Editing a nanobody against a DivIVA domain-containing protein

The target is a DivIVA domain-containing protein from Microbacterium.

Target sequence: MTGSGGLTAAEVAGARIPVRRLGSRYDIADVDRFLNECRATLEAWERARATATGLSAGDVATTSFGSPRGFTPGYDADAVDDLLDRIVVRLRELAG

Starting nanobody, numbered sequentially along the chain: EVQLVESGGGLVQAGGSLRLSCVASGITKPGNRMAWYRQPPGNERDWVATIGVSATVYADSVKGRFTVSRDNAKNTLYLQMNSLEPEDTATYYCWDFRYQIWGQGTLVTVSS

Predicted structure:
């Protein structure tokens, strides 16, 4: 178990991502589903055991989300991408 | 509207190097996450690398040989390819996760 200073499962679970009705945004359900997988992966590392079913940095790096149409609300794309970048960094720290 | 244009492909001998460029137009700011993919002849597109805000992740097959970088002032994504192998022969595409668009591709042929 490393890094009390690194991104935690709790921080991913508690992330408050801005919601937008216009502009570049991602489908809320898609993002929530994936972030829950990210949380579970980080939680496994925090319990001192990563599993073969957890996400790798590559899995996070290749994830795409749907984009809402019209005025349907979605998560701000930049904010989601920033969080994913922090998750990638943390996963590399834990695996290395 | 928003377009990605790849360039820099060509014929190179095994062991050689190439640098690909992907220029984004029709936007003032590219997405935070962009990627390179490649499609070998007769095969599906394979992921090569993704560059985010502060992290870059590579497929195992290209680690140590390829480097992704970008110049946000020029809206340009780069792929430096070293120690090329015939298996790297493919059409290379850039991808922007925010706009969910592909470029037209640039062909790289690596001869033995």
């Amino acid at each position: 178990m490393t890094g009390s200073g690194g991104l935690t499962a709790a921080e991913v679970a508690g992330a408050r991502i801005p919601v937008r009705r216009l502009g570049s945004r991602y489908d809320i359900a898609d993002v929530d589903r994936f972030l829950n997988e990210c949380r579970a992966t980080l939680e496994a590392w925090e319990r001192a055991r990563a599993t073969a079913t957890g996400l790798s940095a590559g899995d996070v790096a290749t994830t795409s989300f749907g984009s809402p149409r019209g005025f349907t609300p979605g998560y701000d794309a930049d904010a989601v991408d920033d969080l994913l970048d922090r998750i990638v960094v943390r996963l590399r720290e834990l695996a290395g | 509207e928003v377009q990605l244009v790849e360039s820099g492909g060509g014929l190179v001998q095994a062991g050689g190097s190439l640098r690909l460029s992907c220029v984004a137009s029709g936007i003032t700011k590219p997405g935070n996450r962009m990627a390179w993919y490649r499609q070998p002849p007769g095969n599906e597109r394979d992921w090569v690398a993704t560059i985010g805000v502060s992290a870059t992740v590579y497929a195992d097959s290209v680690k140590g040989r390829f480097t992704v970088s970008r110049d946000n002032a020029k809206n340009t994504l780069y792929l430096q390819m070293n120690s090329l192998e015939p298996e790297d022969t493919a059409t290379y595409y850039c991808w922007d996760f925010r706009y969910q668009i592909w470029g037209q591709g640039t062909l790289v042929t690596v001869s033995s």

Every structure and every shift in binding described here is a prediction, not a measurement.

The first mutant carries the binder edits T50→N, V53→I, S54→N and R98→Y, and its predicted interface is worse than that of the parent, the best design so far. In CDR2, N50 keeps threonine's contacts with target A61, I53 lies against target D78, D81 and D82, and N54 moves a hydrogen bond from target D85 to D82. In CDR3, Y98 adds packing but gives up a salt bridge to target D78. Packing may be a poor trade for charge pairing on this acidic surface, though no single edit can be blamed.

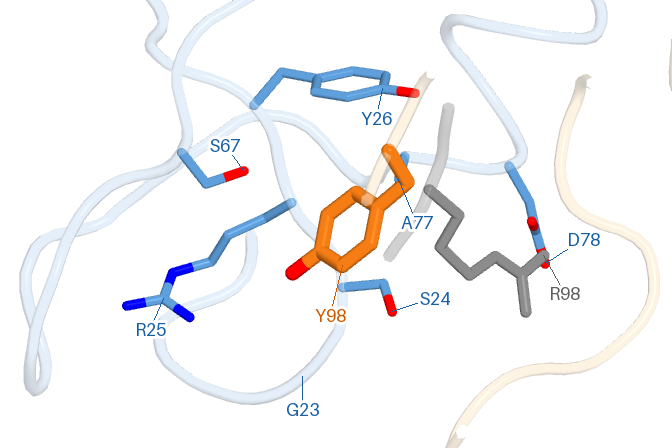
R98→Y, with the old side chain in gray, the new one in orange, and target residues including S24, Y26, A77 and D78 in blue. Here and below, any dashes link polar atoms that lie close in one sampled model; the discussion ignores those that don't recur across predictions.

Once N32→H, R33→Y, S54→N and A55→N are in the sequence, predicted affinity is far lower, and the mutant cannot be placed reliably on the target. In the parent's CDR1, R33 forms a salt bridge with target D81 and a hydrogen bond to the backbone of target T63. Tyrosine cannot supply that charge, but the other edits may contribute too.

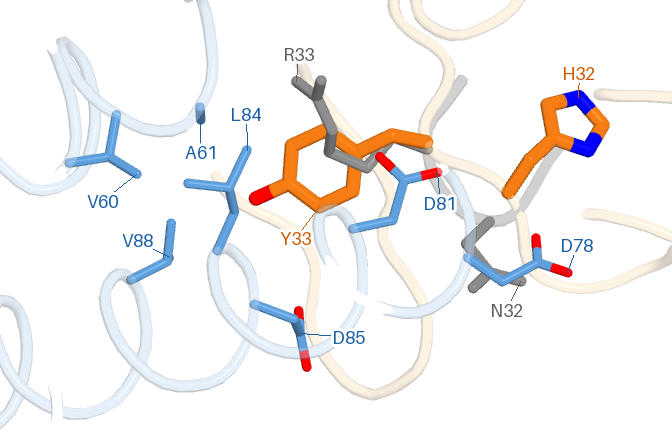
R33→Y and N32→H near target A61, D78, D81 and L84.

As for A55→S, predicted binding is essentially unaffected. Serine keeps this CDR2 position's backbone hydrogen bond to target D85 and adds one through its hydroxyl. The extra bond brings no clear benefit, so the parent stays.

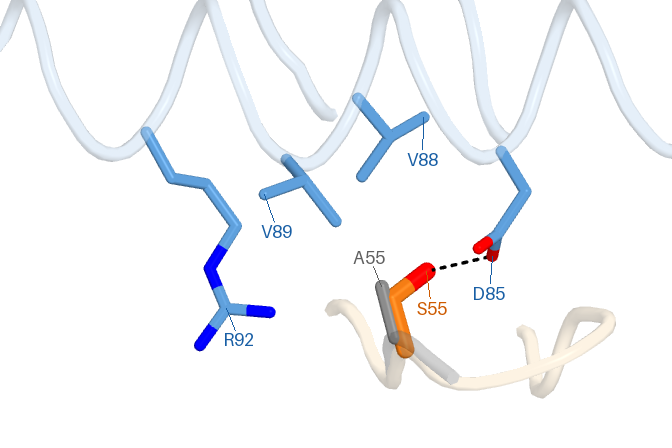
A55→S beside target D85, V88, V89 and R92.

With R33→M and Q100→V, the mutant likely ranks far below the parent as a binder. No dependable complex emerges. Methionine cannot pair with target D81 as arginine does, and valine in CDR3 lacks the polar tip of a glutamine that hydrogen bonds to target S67 and the F65 backbone.

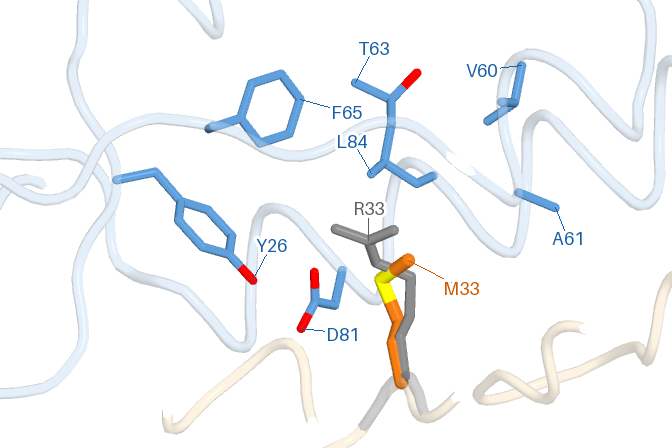
R33→M laid onto the parent's pose, near target Y26, T63, D81 and L84.

The predicted interface for N32→D with R33→S is far worse than the parent's, and its geometry is uncertain. In the parent, both CDR1 residues touch target D81, and N32 hydrogen bonds to target D82. Adding a negative charge while removing a positive one plausibly makes the loop repel this acidic helix.

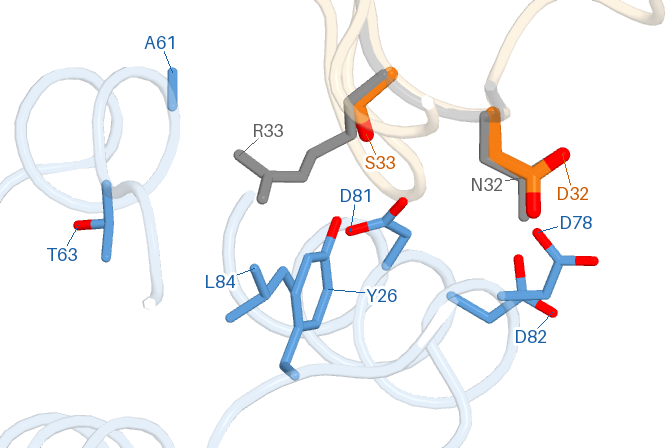
R33→S and N32→D overlaid on the parent's pose, facing target D78, D81 and D82.

Once V53→K is in the sequence, affinity is expected to be higher. Valine packs against target D85 and makes a backbone hydrogen bond to it, whereas lysine forms a salt bridge with target D82. Binder R33 also shifts, losing its salt bridge but gaining hydrogen bonds to the target backbone at V60 and A61. A polar side chain probably suits the aspartates around position 53 better than valine does. This mutant becomes the parent.

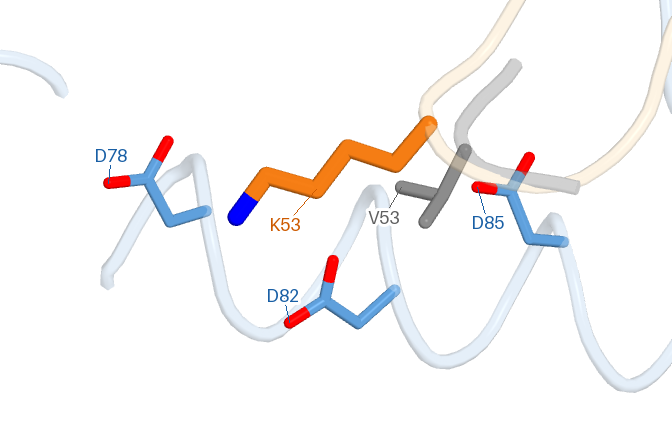
V53→K among target D78, D82 and D85.

When G52→L and A55→S are made together, predicted binding improves. Glycine only grazes target D85, while leucine rests against target L84 and D85. S55 hydrogen bonds to that same aspartate, and binder R33 regains its salt bridge to target D81. Since A55→S alone made little difference in the earlier parent, leucine filling space against the helix is the likelier cause. Both edits carry forward.

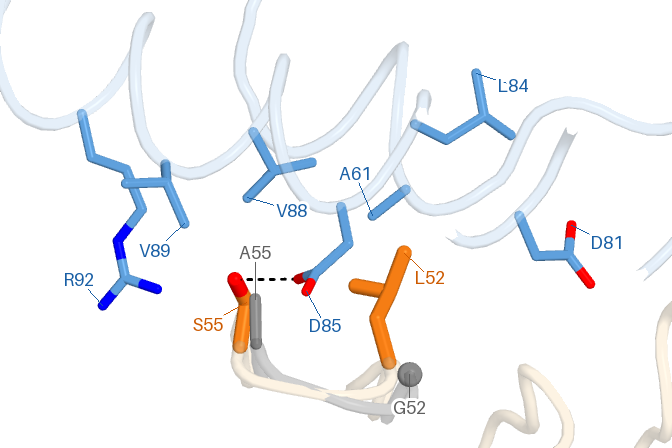
G52→L and A55→S alongside target L84, D85 and V88.

With Q100→K, the mutant likely ranks alongside the parent as a binder. Lysine reproduces glutamine's hydrogen bonds to target S67 and the F65 backbone, suggesting that either long hydrogen bond donor will serve. The edit is not kept.

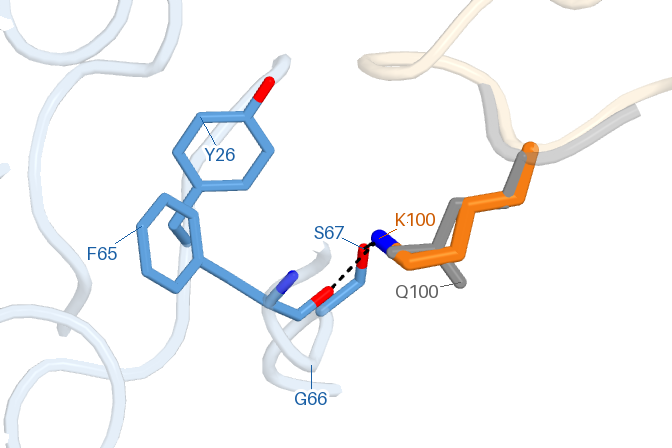
Q100→K next to target F65, G66 and S67.

For R33→G, T50→K, S54→P and F97→H together, the computed interface is far worse than the parent's, with no trustworthy placement. Glycine removes the side chain that reaches target A61, T63 and D81, and proline lacks the donor groups that serine offers target D85. Either loss could matter, as could the other edits.

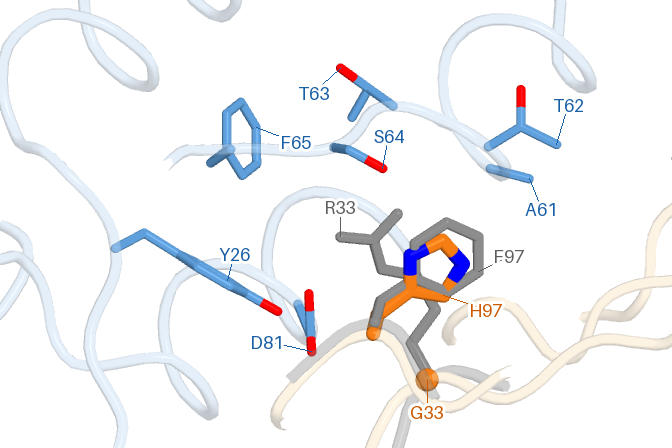
R33→G and F97→H laid onto the parent's pose, near target A61, T62, T63 and D81.

Once S54→I is in place, predicted affinity is about the same. The backbone hydrogen bond to target D85 survives, and packing replaces the hydroxyl's bond. Elsewhere, binder K53 gains a backbone bond to target D85, and binder R98 a salt bridge to target D81. The hydroxyl appears dispensable, but the parent stays.

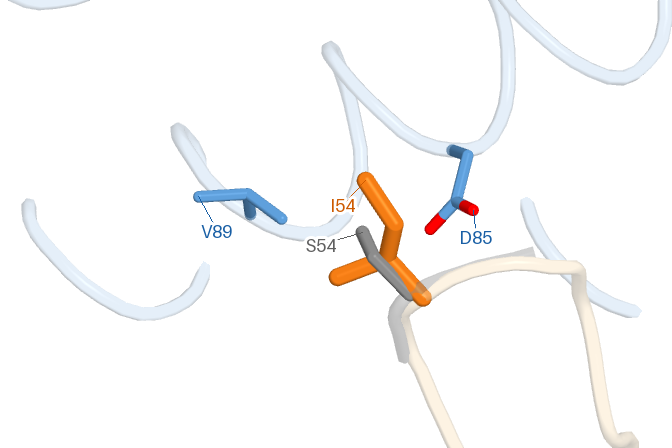
S54→I beside target D85 and V89.

In the case of F97→H, R98→P, Y99→N and Q100→K, all in CDR3, predicted binding improves. H97 loses phenylalanine's packing against target T62 and T63, and P98 stays against target A77 but gives up the salt bridge to D78. N99 hydrogen bonds to target S24, which tyrosine only brushed, and K100 keeps the bond to the target's F65 backbone.

Meanwhile, binder N32 gains hydrogen bonds to target D78 and D82. The loops may be settling into a better joint fit, though the contacts do not single out an edit, and Q100→K alone was neutral. All four pass into the new parent.

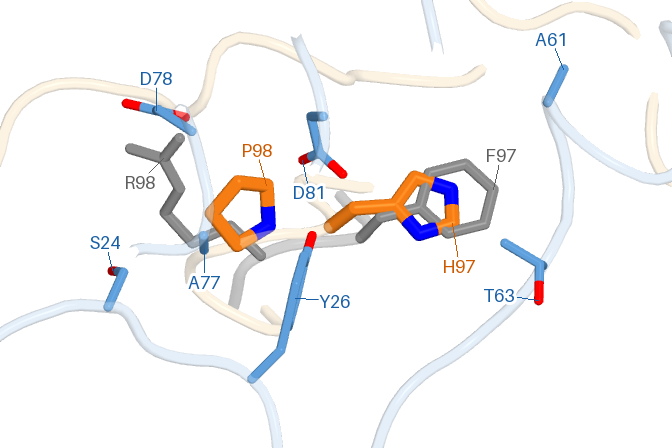
R98→P and F97→H near target S24, T63, A77 and D78.

With G31→R, R33→K, L52→P and P98→E, the mutant likely ranks far below the parent, and how it would sit is unclear. Lysine keeps the charge at position 33 but lacks arginine's branched tip, suited to bonding with target Y26, A61, T63 and D81 at once. Losing leucine's packing or bringing glutamate near target D78 could also be costly.

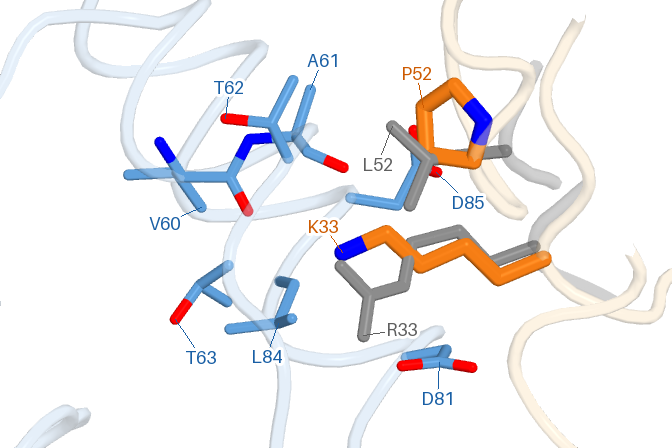
R33→K and L52→P overlaid on the parent's pose, near target A61, T63, D81, L84 and D85.

The modelled interface for S55→I is roughly as good as the parent's. Isoleucine retains the backbone hydrogen bond to target D85 and exchanges the hydroxyl's bond for packing against target V88, V89 and R92. Alanine, serine and isoleucine all seem acceptable here, and S55 remains.

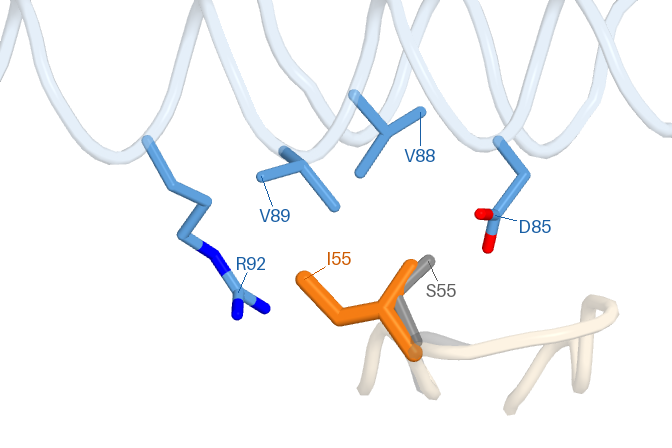
S55→I against target D85, V88, V89 and R92.

Once R33→A is in the sequence, predicted affinity is far lower, and no convincing complex forms. Alanine can make neither the salt bridge to target D81 nor the hydrogen bonds to target Y26 and the A61 and T63 backbone. Because this edit stands alone, it suggests that losing R33 could have been enough to sink the earlier mutants that replaced it.

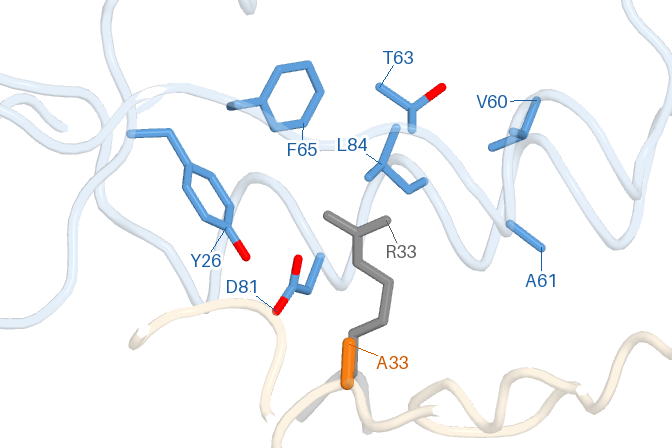
R33→A surrounded by target Y26, A61, T63 and D81.

As for K53→N, modelled binding hardly changes. In the current parent, lysine packs against target D82 without a salt bridge, and asparagine hydrogen bonds to the same residue. Position 53 may therefore need a polar partner for that aspartate more than a positive charge. The parent keeps lysine.

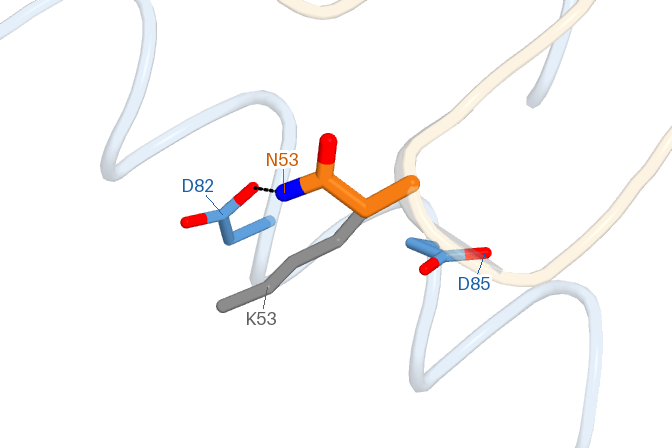
K53→N beside target D82 and D85.

With T50→Y, L52→S, K53→R and N99→R, the mutant likely ranks far below the parent as a binder. Y50 still touches target A61, and R53 forms a salt bridge with target D82. S52 gains a hydrogen bond to target D85 but loses contact with L84, while R99 drops the bond to target S24. Binder N32 and R33 also let go of target D78 and Y26, respectively. These scattered losses apparently outweigh the new contacts.

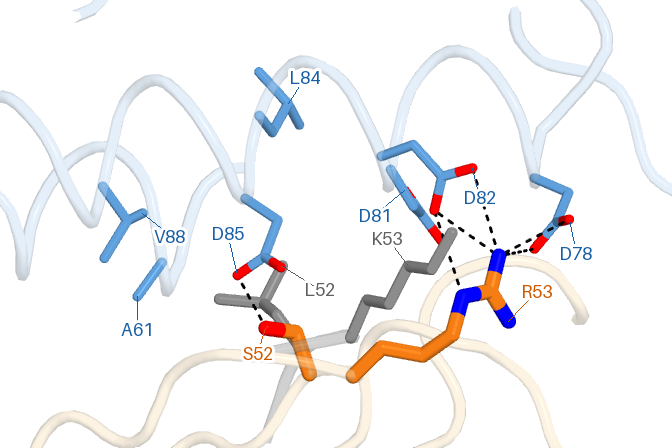
L52→S and K53→R facing target D81, D82, L84 and D85.

The predicted interface for R33→N with V57→G is far worse than the parent's, and no reliable arrangement is found. Asparagine is polar but uncharged, and probably too short to span arginine's network. Glycine also removes the side chain that rests on target A61.

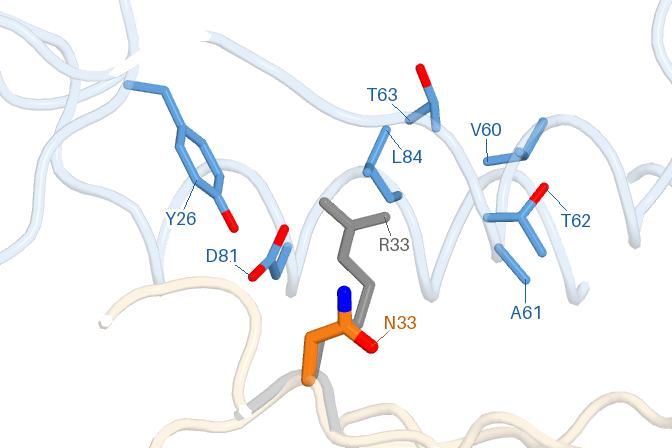
R33→N laid onto the parent's pose, near target Y26, A61, T63 and D81.

Once L52→E is in place, expected affinity is far lower, and the binder has no well-defined position. Leucine lies against target L84 and D85, with D81 nearby. Glutamate would push a negative charge between those aspartates, probably adding repulsion to the loss of nonpolar packing.

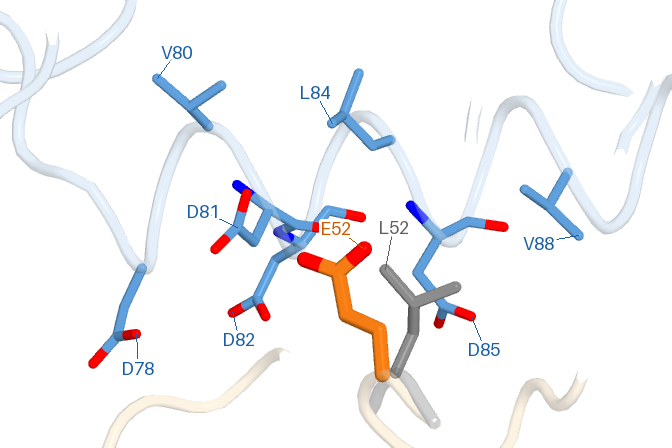
L52→E overlaid on the parent's pose, near target D81, D82, L84 and D85.

When T50→V is paired with V57→G, predicted binding suffers greatly. V50 packs against target A61 as threonine does, but G57 loses that contact and only skims target R92. Binder N32 also loses its hold on target D78 and D82. Weaker support at A61 may shift the whole binder, although the two edits cannot be separated. Neither is kept.

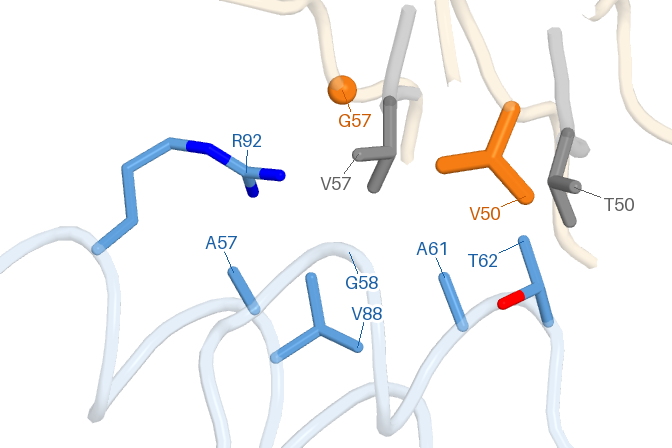
V57→G and T50→V near target A57, A61, T62 and R92.

The best design overall carries G52→L, V53→K, A55→S, F97→H, R98→P, Y99→N and Q100→K. It is predicted to bind far better than the starting nanobody, and its interface is modelled with confidence.

Final sequence: EVQLVESGGGLVQAGGSLRLSCVASGITKPGNRMAWYRQPPGNERDWVATILKSSTVYADSVKGRFTVSRDNAKNTLYLQMNSLEPEDTATYYCWDHPNKIWGQGTLVTVSS

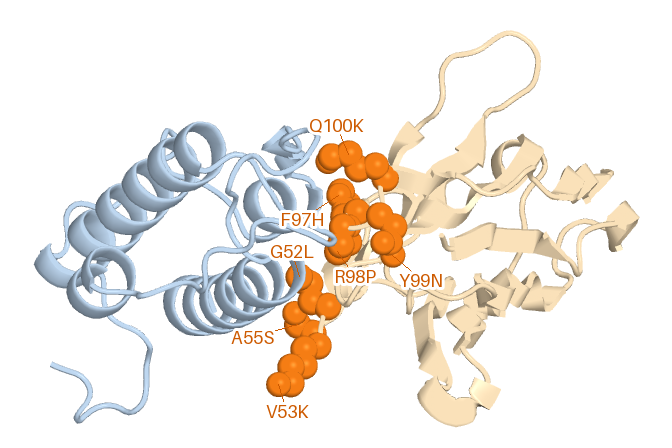
The whole final complex, with the target in pale blue, the binder in pale orange, and side chains that differ from the start as orange spheres.

Against this target, the predictions favor a binder anchored by arginine at position 33, linking target D81 to Y26 and the backbone of A61 and T63. They also favor leucine at binder position 52, giving nonpolar packing against target L84 and D85. Along the same acidic helix, they support keeping binder N32 and placing a polar residue such as lysine or asparagine at 53. Binder positions 54 and 55 accept either serine or isoleucine, with their backbone bonds to target D85 intact.

Elsewhere, the predictions favor keeping binder T50 and V57 against target A61. In CDR3 they prefer H97, P98, N99 and K100 as a set, with hydrogen bonding side chains at 99 and 100 to meet target S24 and the F65 backbone. They argue most clearly against replacing R33 or putting an acidic residue at 52, and they show that an added hydrogen bond or salt bridge does not always improve predicted binding.